# A nanobody against a Paracoccaceae RNA-binding protein

An arginine on a target loop, flanked by binder aspartates and lying against a phenylalanine ring, is the most distinctive residue of this site. The target is an RNA-binding protein from a Paracoccaceae bacterium, possibly a single domain of it, and the binder is a nanobody. All structures here, and all verdicts on whether a change strengthens, weakens or maintains binding, come from computation rather than experiment.

Target sequence: MKELEHCRIDKWLWACRFFKTRSISHKVVEHGKVRLNGRKLRKPSTLLRITDVITLTRGDSVIVVRVLSLPLHRGSAKNSADWYANI

Starting nanobody: EVQLAESGGGLVEPGGSLRLSCAASGRTSGIFLMGWGRQAPGKQRELVATIFSDGDTLYVDSVKGRFTISRDNAKNTVYLQMNSLKPEDTAVYYCNAIRQIGSGRAEASWGQGTQVTVSS

The predicted pose of the binder on its target:
């Protein structure tokens, strides 16, 4: 699969199936619910790089992941789990 | 490397309180997140409370209002004050820290864990 050098955080969150739609991902970032390398983000267009660390809450879970891949498309449940590592 | 030493676990009755401590030592510069995870028997480890270098905190819903994470920067120590404990809080509690060690790289460290048992 072709890998991007950069990817918007809202698209990445959706592509990795953390959120059901891009609109939800966009709103979650705008509301300050996502951190990149410890910094709170408000700009959903913020670009990610491989090895970045993302912190968020999703439902009743606190999630901390390292970015392993920057995919072009929304993944299946199986494939998307390979694009990040829980840390 | 970051070394993490947890303490403060024990046996308490439902409704009781415990305070966990976690001292960080070693290469602590660049830590941007510390927190507590827990692992109950037969379950995966889950993060329950997180504190960032700017002082902001995150909690899972099941502990909000009962657990408070705090930090003593002078001692490189984080605390988890656990009040109104319930049997479902029974787990091994692990301290963690995430340290940035280069552009875009991060290292996660976990302690050895301290047992918390809530039982009558």
């Amino acid at each position: 699969m072709k890998e991007l050098e950069h990817c918007r955080i809202d698209k990445w969150l959706w592509a990795c199936r953390f959120f059901k739609t891009r609109s939800i991902s966009h709103k979650v970032v705008e509301h300050g619910k996502v951190r990149l390398n410890g910094r709170k983000l408000r700009k959903p267009s913020t670009l990610l790089r491989i090895t970045d660390v993302i912190t968020l809450t999703r439902g009743d879970s606190v999630i901390v992941v390292r970015v392993l891949s920057l995919p072009l498309h929304r993944g299946s449940a199986k494939n998307s789990a390979d694009w990040y590592a829980n840390i | 490397e970051v070394q993490l030493a947890e303490s403060g676990g024990g046996l308490v009755e439902p409704g009781g309180s415990l305070r966990l401590s976690c001292a960080a030592s070693g290469r602590t510069s660049g830590i941007f997140l510390m927190g507590w995870g827990r692992q109950a028997p037969g379950k995966q480890r889950e993060l329950v409370a997180t504190i960032f270098s700017d002082g902001d905190t995150l909690y899972v819903d099941s502990v909000k209002g009962r657990f408070t994470i705090s930090r003593d920067n002078a001692k490189n120590t984080v605390y988890l004050q656990m009040n109104s404990l319930k049997p479902e809080d029974t787990a091994v509690y692990y301290c963690n820290a995430i340290r940035q060690i280069g552009s875009g790289r991060a290292e996660a460290s976990w302690g050895q864990g301290t047992q918390v048992t809530v039982s009558s």

Residues are numbered sequentially along each chain, without an antibody numbering scheme. Each candidate makes one change to the parent sequence, the best design so far, and is compared with it.

## The aromatic residues of CDR1 and CDR2

The first candidate changes binder Phe32 to Ala, removing a CDR1 ring that rests on target Asn37, Gly38 and Val53. The modelled interface deteriorates sharply, and no reliable binding pose emerges. Glycine leaves the target backbone exposed, and a methyl group probably cannot cover that surface as a ring does.

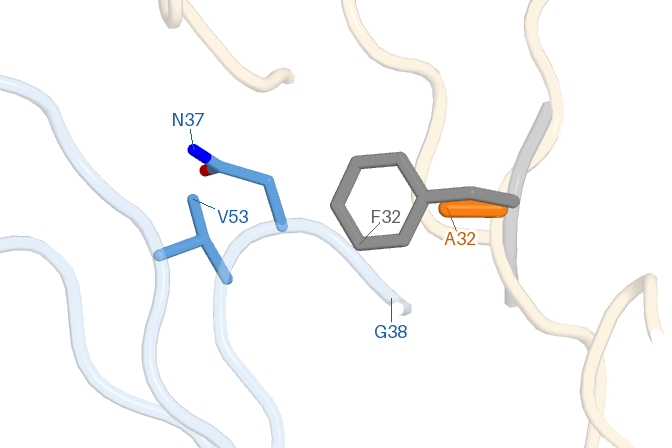
Binder Phe32 to Ala beside target Asn37, Gly38 and Val53, with the old side chain gray, the new one orange and target residues blue. These views use one predicted model apiece and draw its polar contacts as dashes; the text counts only contacts that most of the models share.

In CDR2, Phe52 lies against target Arg35, Gly38 and Thr55. Changing Phe52 to Met puts the candidate far behind in the prediction. Its placement is too uncertain to read contacts from, but a flexible chain may be a poor substitute for a flat face beside the arginine.

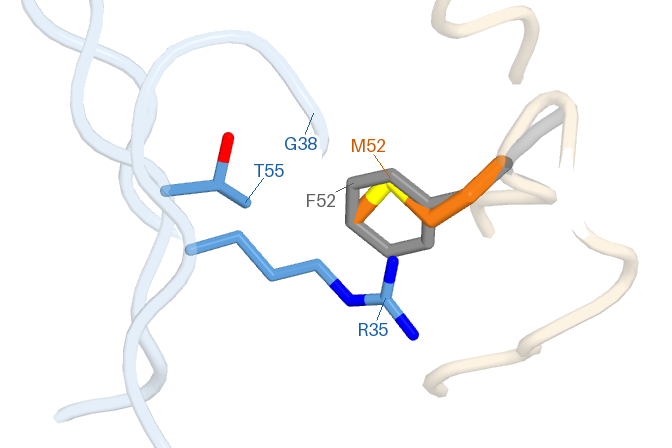
Phe52 to Met, laid onto the parent's pose, with target Arg35, Gly38 and Thr55.

Phe52 to Trp offers the same target residues a larger aromatic group. This is predicted to be strongly deleterious, again without a dependable pose. Aromatic character alone seems insufficient, perhaps because the indole is too bulky.

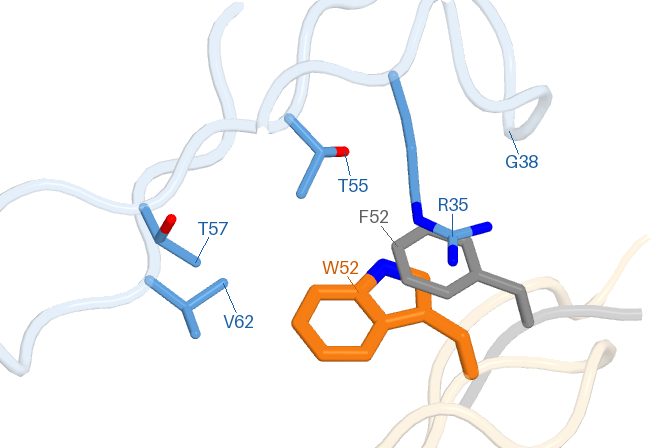
Phe52 to Trp among target Arg35, Gly38, Thr55, Thr57 and Val62.

Phe52 to Leu tries a smaller, branched hydrophobe on that patch. Predicted affinity falls steeply, and the complex cannot be modelled with confidence. Together these variants suggest that the size and shape of the phenyl ring both matter, so Phe52 stays.

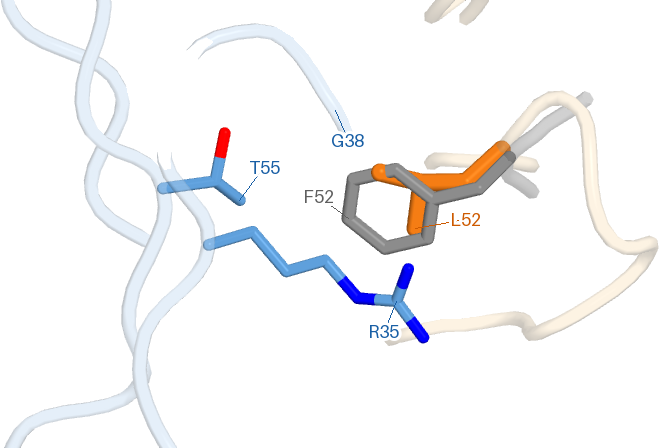
Phe52 to Leu with target Arg35, Gly38 and Thr55.

## CDR3 and the target's basic residues

Binder Ala106, in CDR3, touches target Val53 and makes a backbone hydrogen bond to target Arg66. With Ala106 to Ser, the modelled interface improves, and this candidate becomes the parent sequence. Serine keeps the backbone bond and adds a side-chain hydrogen bond to Arg66, a plausible source of the gain, although the Val53 contact goes. Elsewhere, binder Asp61 gains a backbone-to-backbone bond with target Asp60, while binder Val60 leaves target Asp60, Ser61 and Val62.

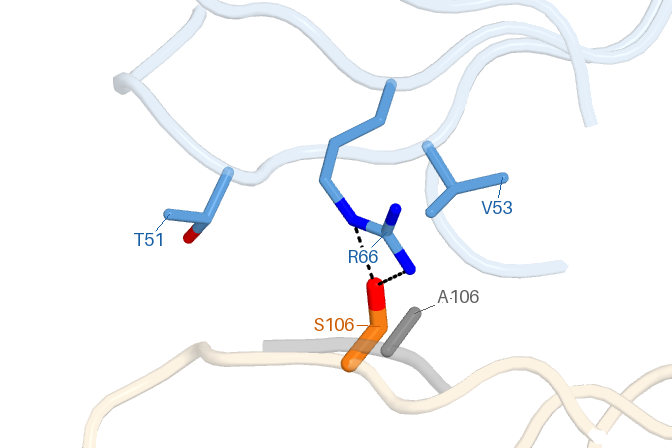
Ala106 to Ser with target Thr51, Val53 and Arg66.

Ser103 to Glu alters a CDR3 residue that bonds to target Arg49 in the starting design but has no steady partner in the current parent. The change is predicted to be neutral and is not kept. Glutamate does form a salt bridge with Arg49, but an exposed ion pair may barely repay the cost of displacing water.

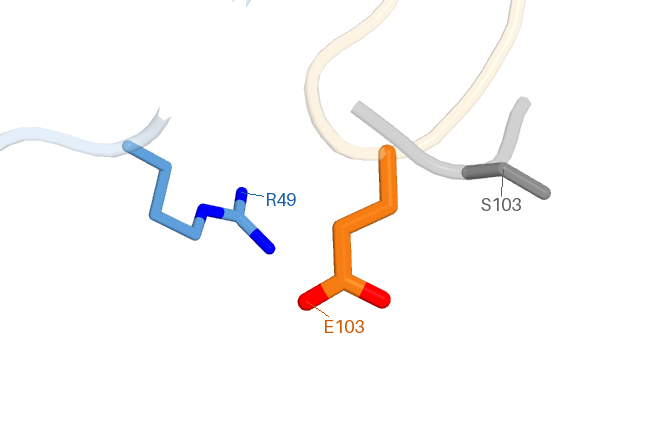
Ser103 to Glu with target Arg49.

Asp56 to Ser removes a CDR2 carboxylate that lies against target Arg35 and forms salt bridges with both it and target Lys40. The candidate comes out behind in the prediction. Serine manages only a hydrogen bond to Arg35, and the backbone-to-backbone bond between binder Asp61 and target Asp60 disappears. A negative charge probably suits this basic patch better, so Asp56 remains.

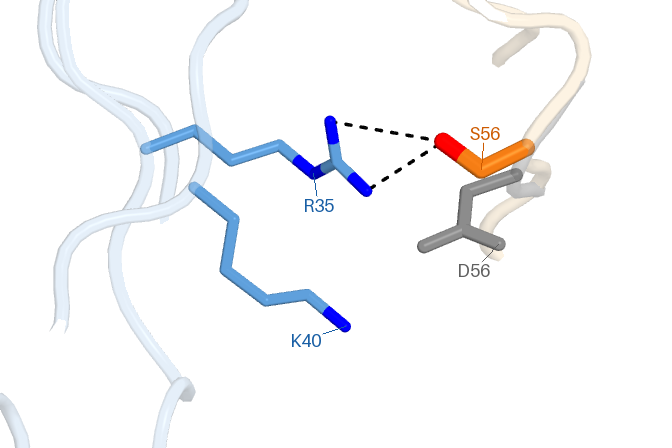
Asp56 to Ser with target Arg35 and Lys40.

## CDR1 and CDR3 around target Asn37 and Val53

Phe32 to Ala is now tested in the Ser106 parent, where the ring still covers target Asn37, Gly38 and Val53. Predicted affinity again drops heavily, with no trustworthy pose. Ser106 apparently cannot make up for the missing ring.

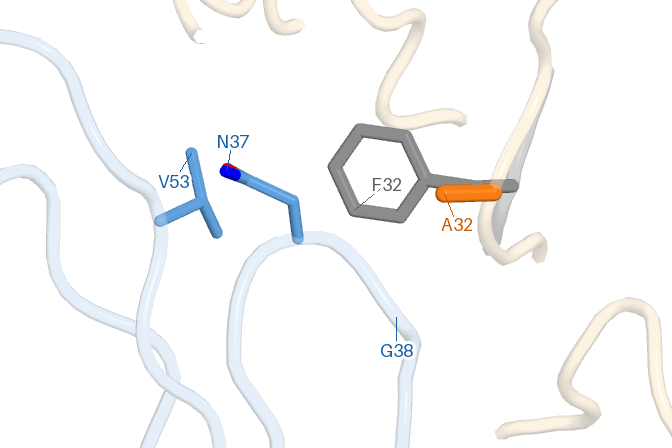
Phe32 to Ala in the Ser106 parent, with target Asn37, Gly38 and Val53.

Phe32 to Tyr adds a hydroxyl to the ring on that same patch. This candidate comes out ahead in the prediction and is the new parent sequence. Tyrosine stays on Asn37 and Gly38 but leaves Val53, which binder Ser106 now touches. Binder Ile98 also loses Val53, and binder Gly104 loses its backbone bond to target Thr51. The contacts offer no clear explanation, though a more polar ring may suit this loop.

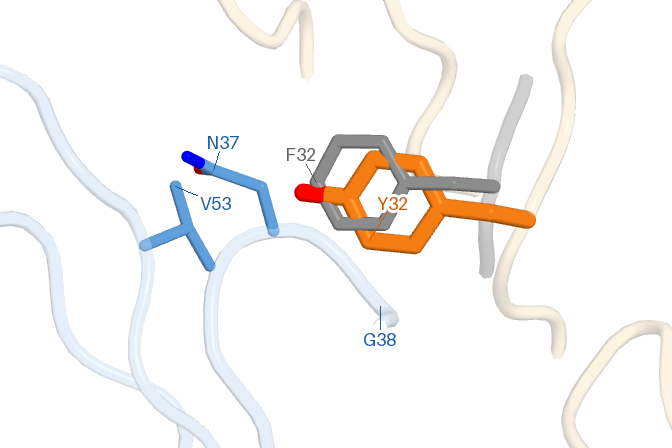
Phe32 to Tyr with target Asn37, Gly38 and Val53.

Ser103, still without a steady target contact, is changed to Glu in the Tyr32 parent. Predicted affinity holds level, and serine is retained. This time glutamate only grazes target Arg49, and binder Ser106 slips off target Val53. The earlier salt bridge therefore looks optional.

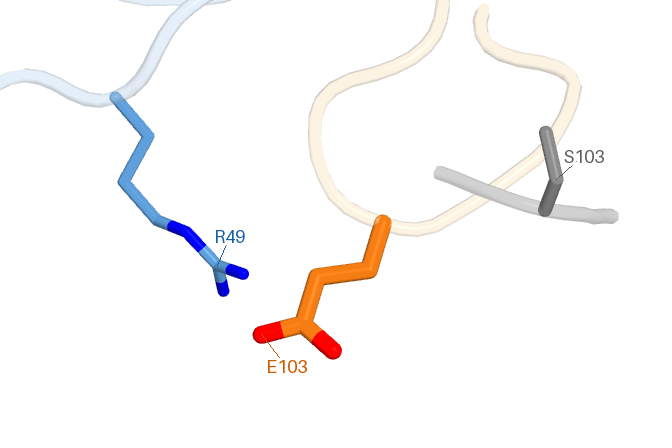
Ser103 to Glu with target Arg49, the parent laid onto the candidate's pose.

Arg105 to Tyr replaces a CDR3 side chain that only brushes target Thr51. The change is predicted to be beneficial and is carried forward. Tyrosine packs against both Thr51 and Arg66 of the target. The gain plausibly comes from setting a ring against the arginine and removing a like charge from its neighbourhood.

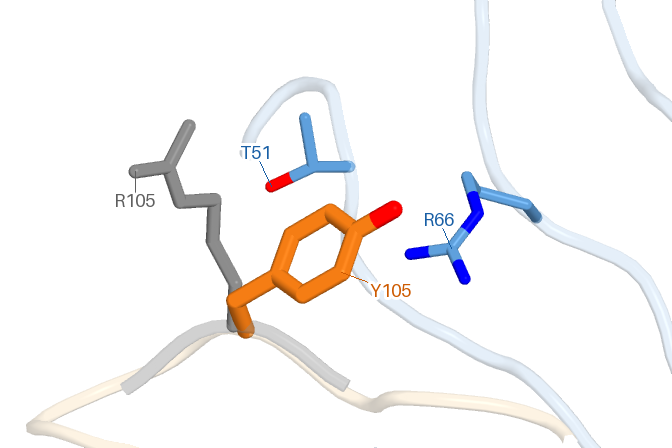
Arg105 to Tyr with target Thr51 and Arg66.

Gln100, also in CDR3, makes only slight contact with target Asn37. On changing Gln100 to Val, the modelled interface deteriorates badly. Valine reaches target Val53, as does binder Tyr32, which also bonds to target Thr55, and binder Ser106 gains a bond to target Arg66. However, binder Tyr105 loses Thr51 and Arg66, and binder Leu47 loses target Val64. The new contacts seem to come at the expense of more valuable packing, and Gln100 is kept.

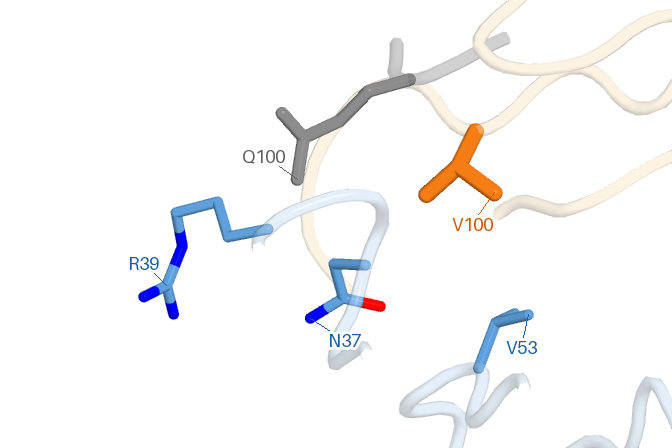
Gln100 to Val with target Asn37, Arg39 and Val53.

Glu107 to Ile changes a CDR3 position with no lasting target contact. The prediction is essentially unchanged, and so the parent stands. Isoleucine finds no partner either, which probably explains the indifference. Binder Ala108 replaces binder Trp110 against target Ile87, and binder Ser106 loses a hydrogen bond it makes to target Asn37 in the parent.

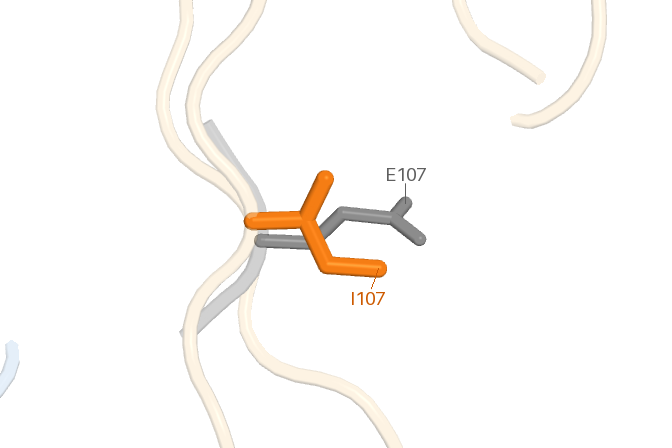
Glu107 to Ile, with no target residue near enough to be drawn.

## CDR2 and CDR3 along the target strands

Binder Tyr59, in CDR2, just reaches target Val62. Tyr59 to Asp is predicted to be neutral and is not adopted. Aspartate only skims target Thr57 and Val62, suggesting a peripheral position. Binder Asp61 and Ser62 gain backbone hydrogen bonds to target Asp60, while Ala108 again displaces Trp110 at target Ile87 and Ser106 loses its bond to target Asn37.

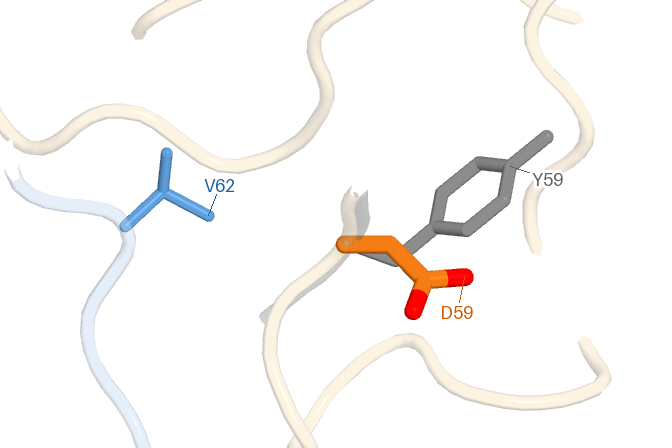
Tyr59 to Asp with target Val62.

Gly104 to Arg puts a long, charged side chain on a CDR3 residue that has no steady target contact in this parent. The candidate falls far behind in the prediction. Arginine gains no stable partner, and binder Ser106 loses its bond to target Asn37, but neutral candidates lose that bond too. The loop may need glycine's backbone freedom, or the charge may be unwelcome near target Arg66.

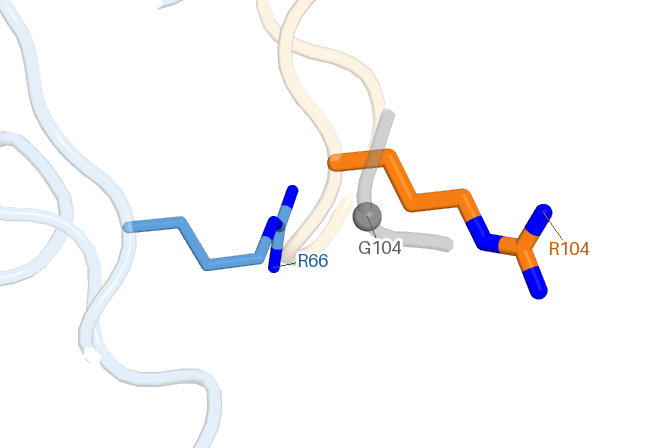
Gly104 to Arg with target Arg66, the parent laid onto the candidate's pose.

Phe52 to Glu places an acid where the ring now rests on target Arg35 and Thr55. Predicted affinity falls, and the parent keeps its phenylalanine. Glutamate lies against Arg35 without forming a salt bridge and gives up Thr55. Binder Ala108 gains target Ile87, and Ser106 loses its bond to target Asn37. Opposite charge apparently cannot replace the fit of the ring.

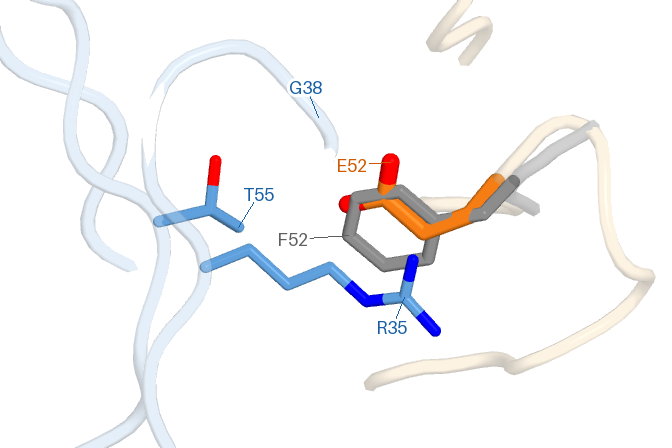
Phe52 to Glu with target Arg35, Gly38 and Thr55.

Ile98 to Tyr enlarges a CDR3 residue that packs against target Ile87. The change is predicted to be severely deleterious and is dropped. Tyrosine nonetheless keeps Ile87, bonds to its backbone and reaches target Val64. Binder Asp56 gains packing on target Arg35, and Ala108 takes over from Trp110 at Ile87. These contacts do not explain the loss, though the larger ring may strain the base of CDR3.

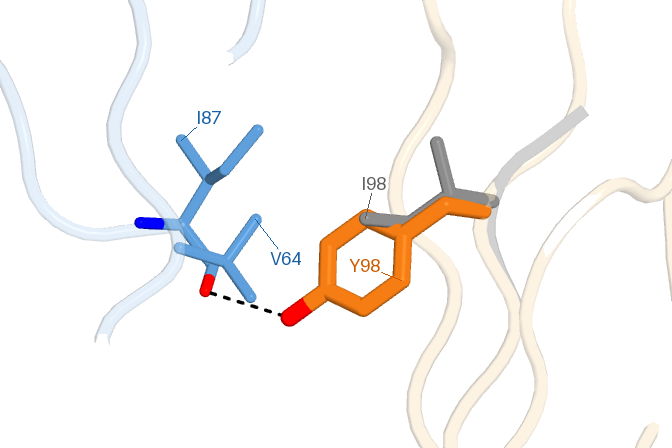
Ile98 to Tyr with target Val64 and Ile87.

## The interface as a whole

The best design combines Ala106 to Ser, Phe32 to Tyr and Arg105 to Tyr. It comes out far ahead of the starting nanobody in the prediction, and its interface is modelled with confidence.

Final nanobody: EVQLAESGGGLVEPGGSLRLSCAASGRTSGIYLMGWGRQAPGKQRELVATIFSDGDTLYVDSVKGRFTISRDNAKNTVYLQMNSLKPEDTAVYYCNAIRQIGSGYSEASWGQGTQVTVSS

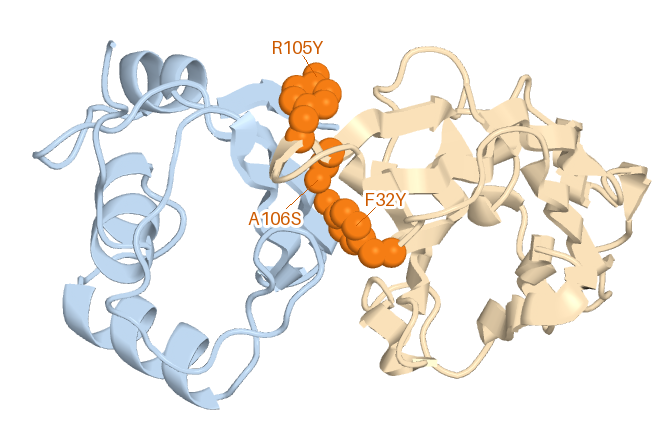
The final complex, with the target pale blue, the binder pale orange and the side chains that differ from the start as orange spheres.

The predictions favor a binder that covers the target loop from Arg35 to Lys40 with rings and acids. Binder position 32 needs an aromatic side chain over target Asn37 and Gly38, preferably tyrosine. Position 52 suits phenylalanine, against target Arg35 and Thr55, better than any replacement tried. Binder Asp56 pairs with target Arg35 and Lys40, and Asp54, which is not varied, also pairs with Arg35.

In CDR3, the predictions favor tyrosine at 105 against target Thr51 and Arg66, a small hydroxyl side chain at 106, and isoleucine at 98 against target Ile87. Binder Leu47, Leu58 and Trp110 add untested packing on target Thr57, Val62, Val64 and Ile87. Positions 59, 103 and 107 tolerate the changes tried without a predicted gain. The changes to avoid are removing the ring at 32, replacing Phe52, neutralising Asp56, and introducing tyrosine at 98, valine at 100 or arginine at 104, even where the model shows new contacts.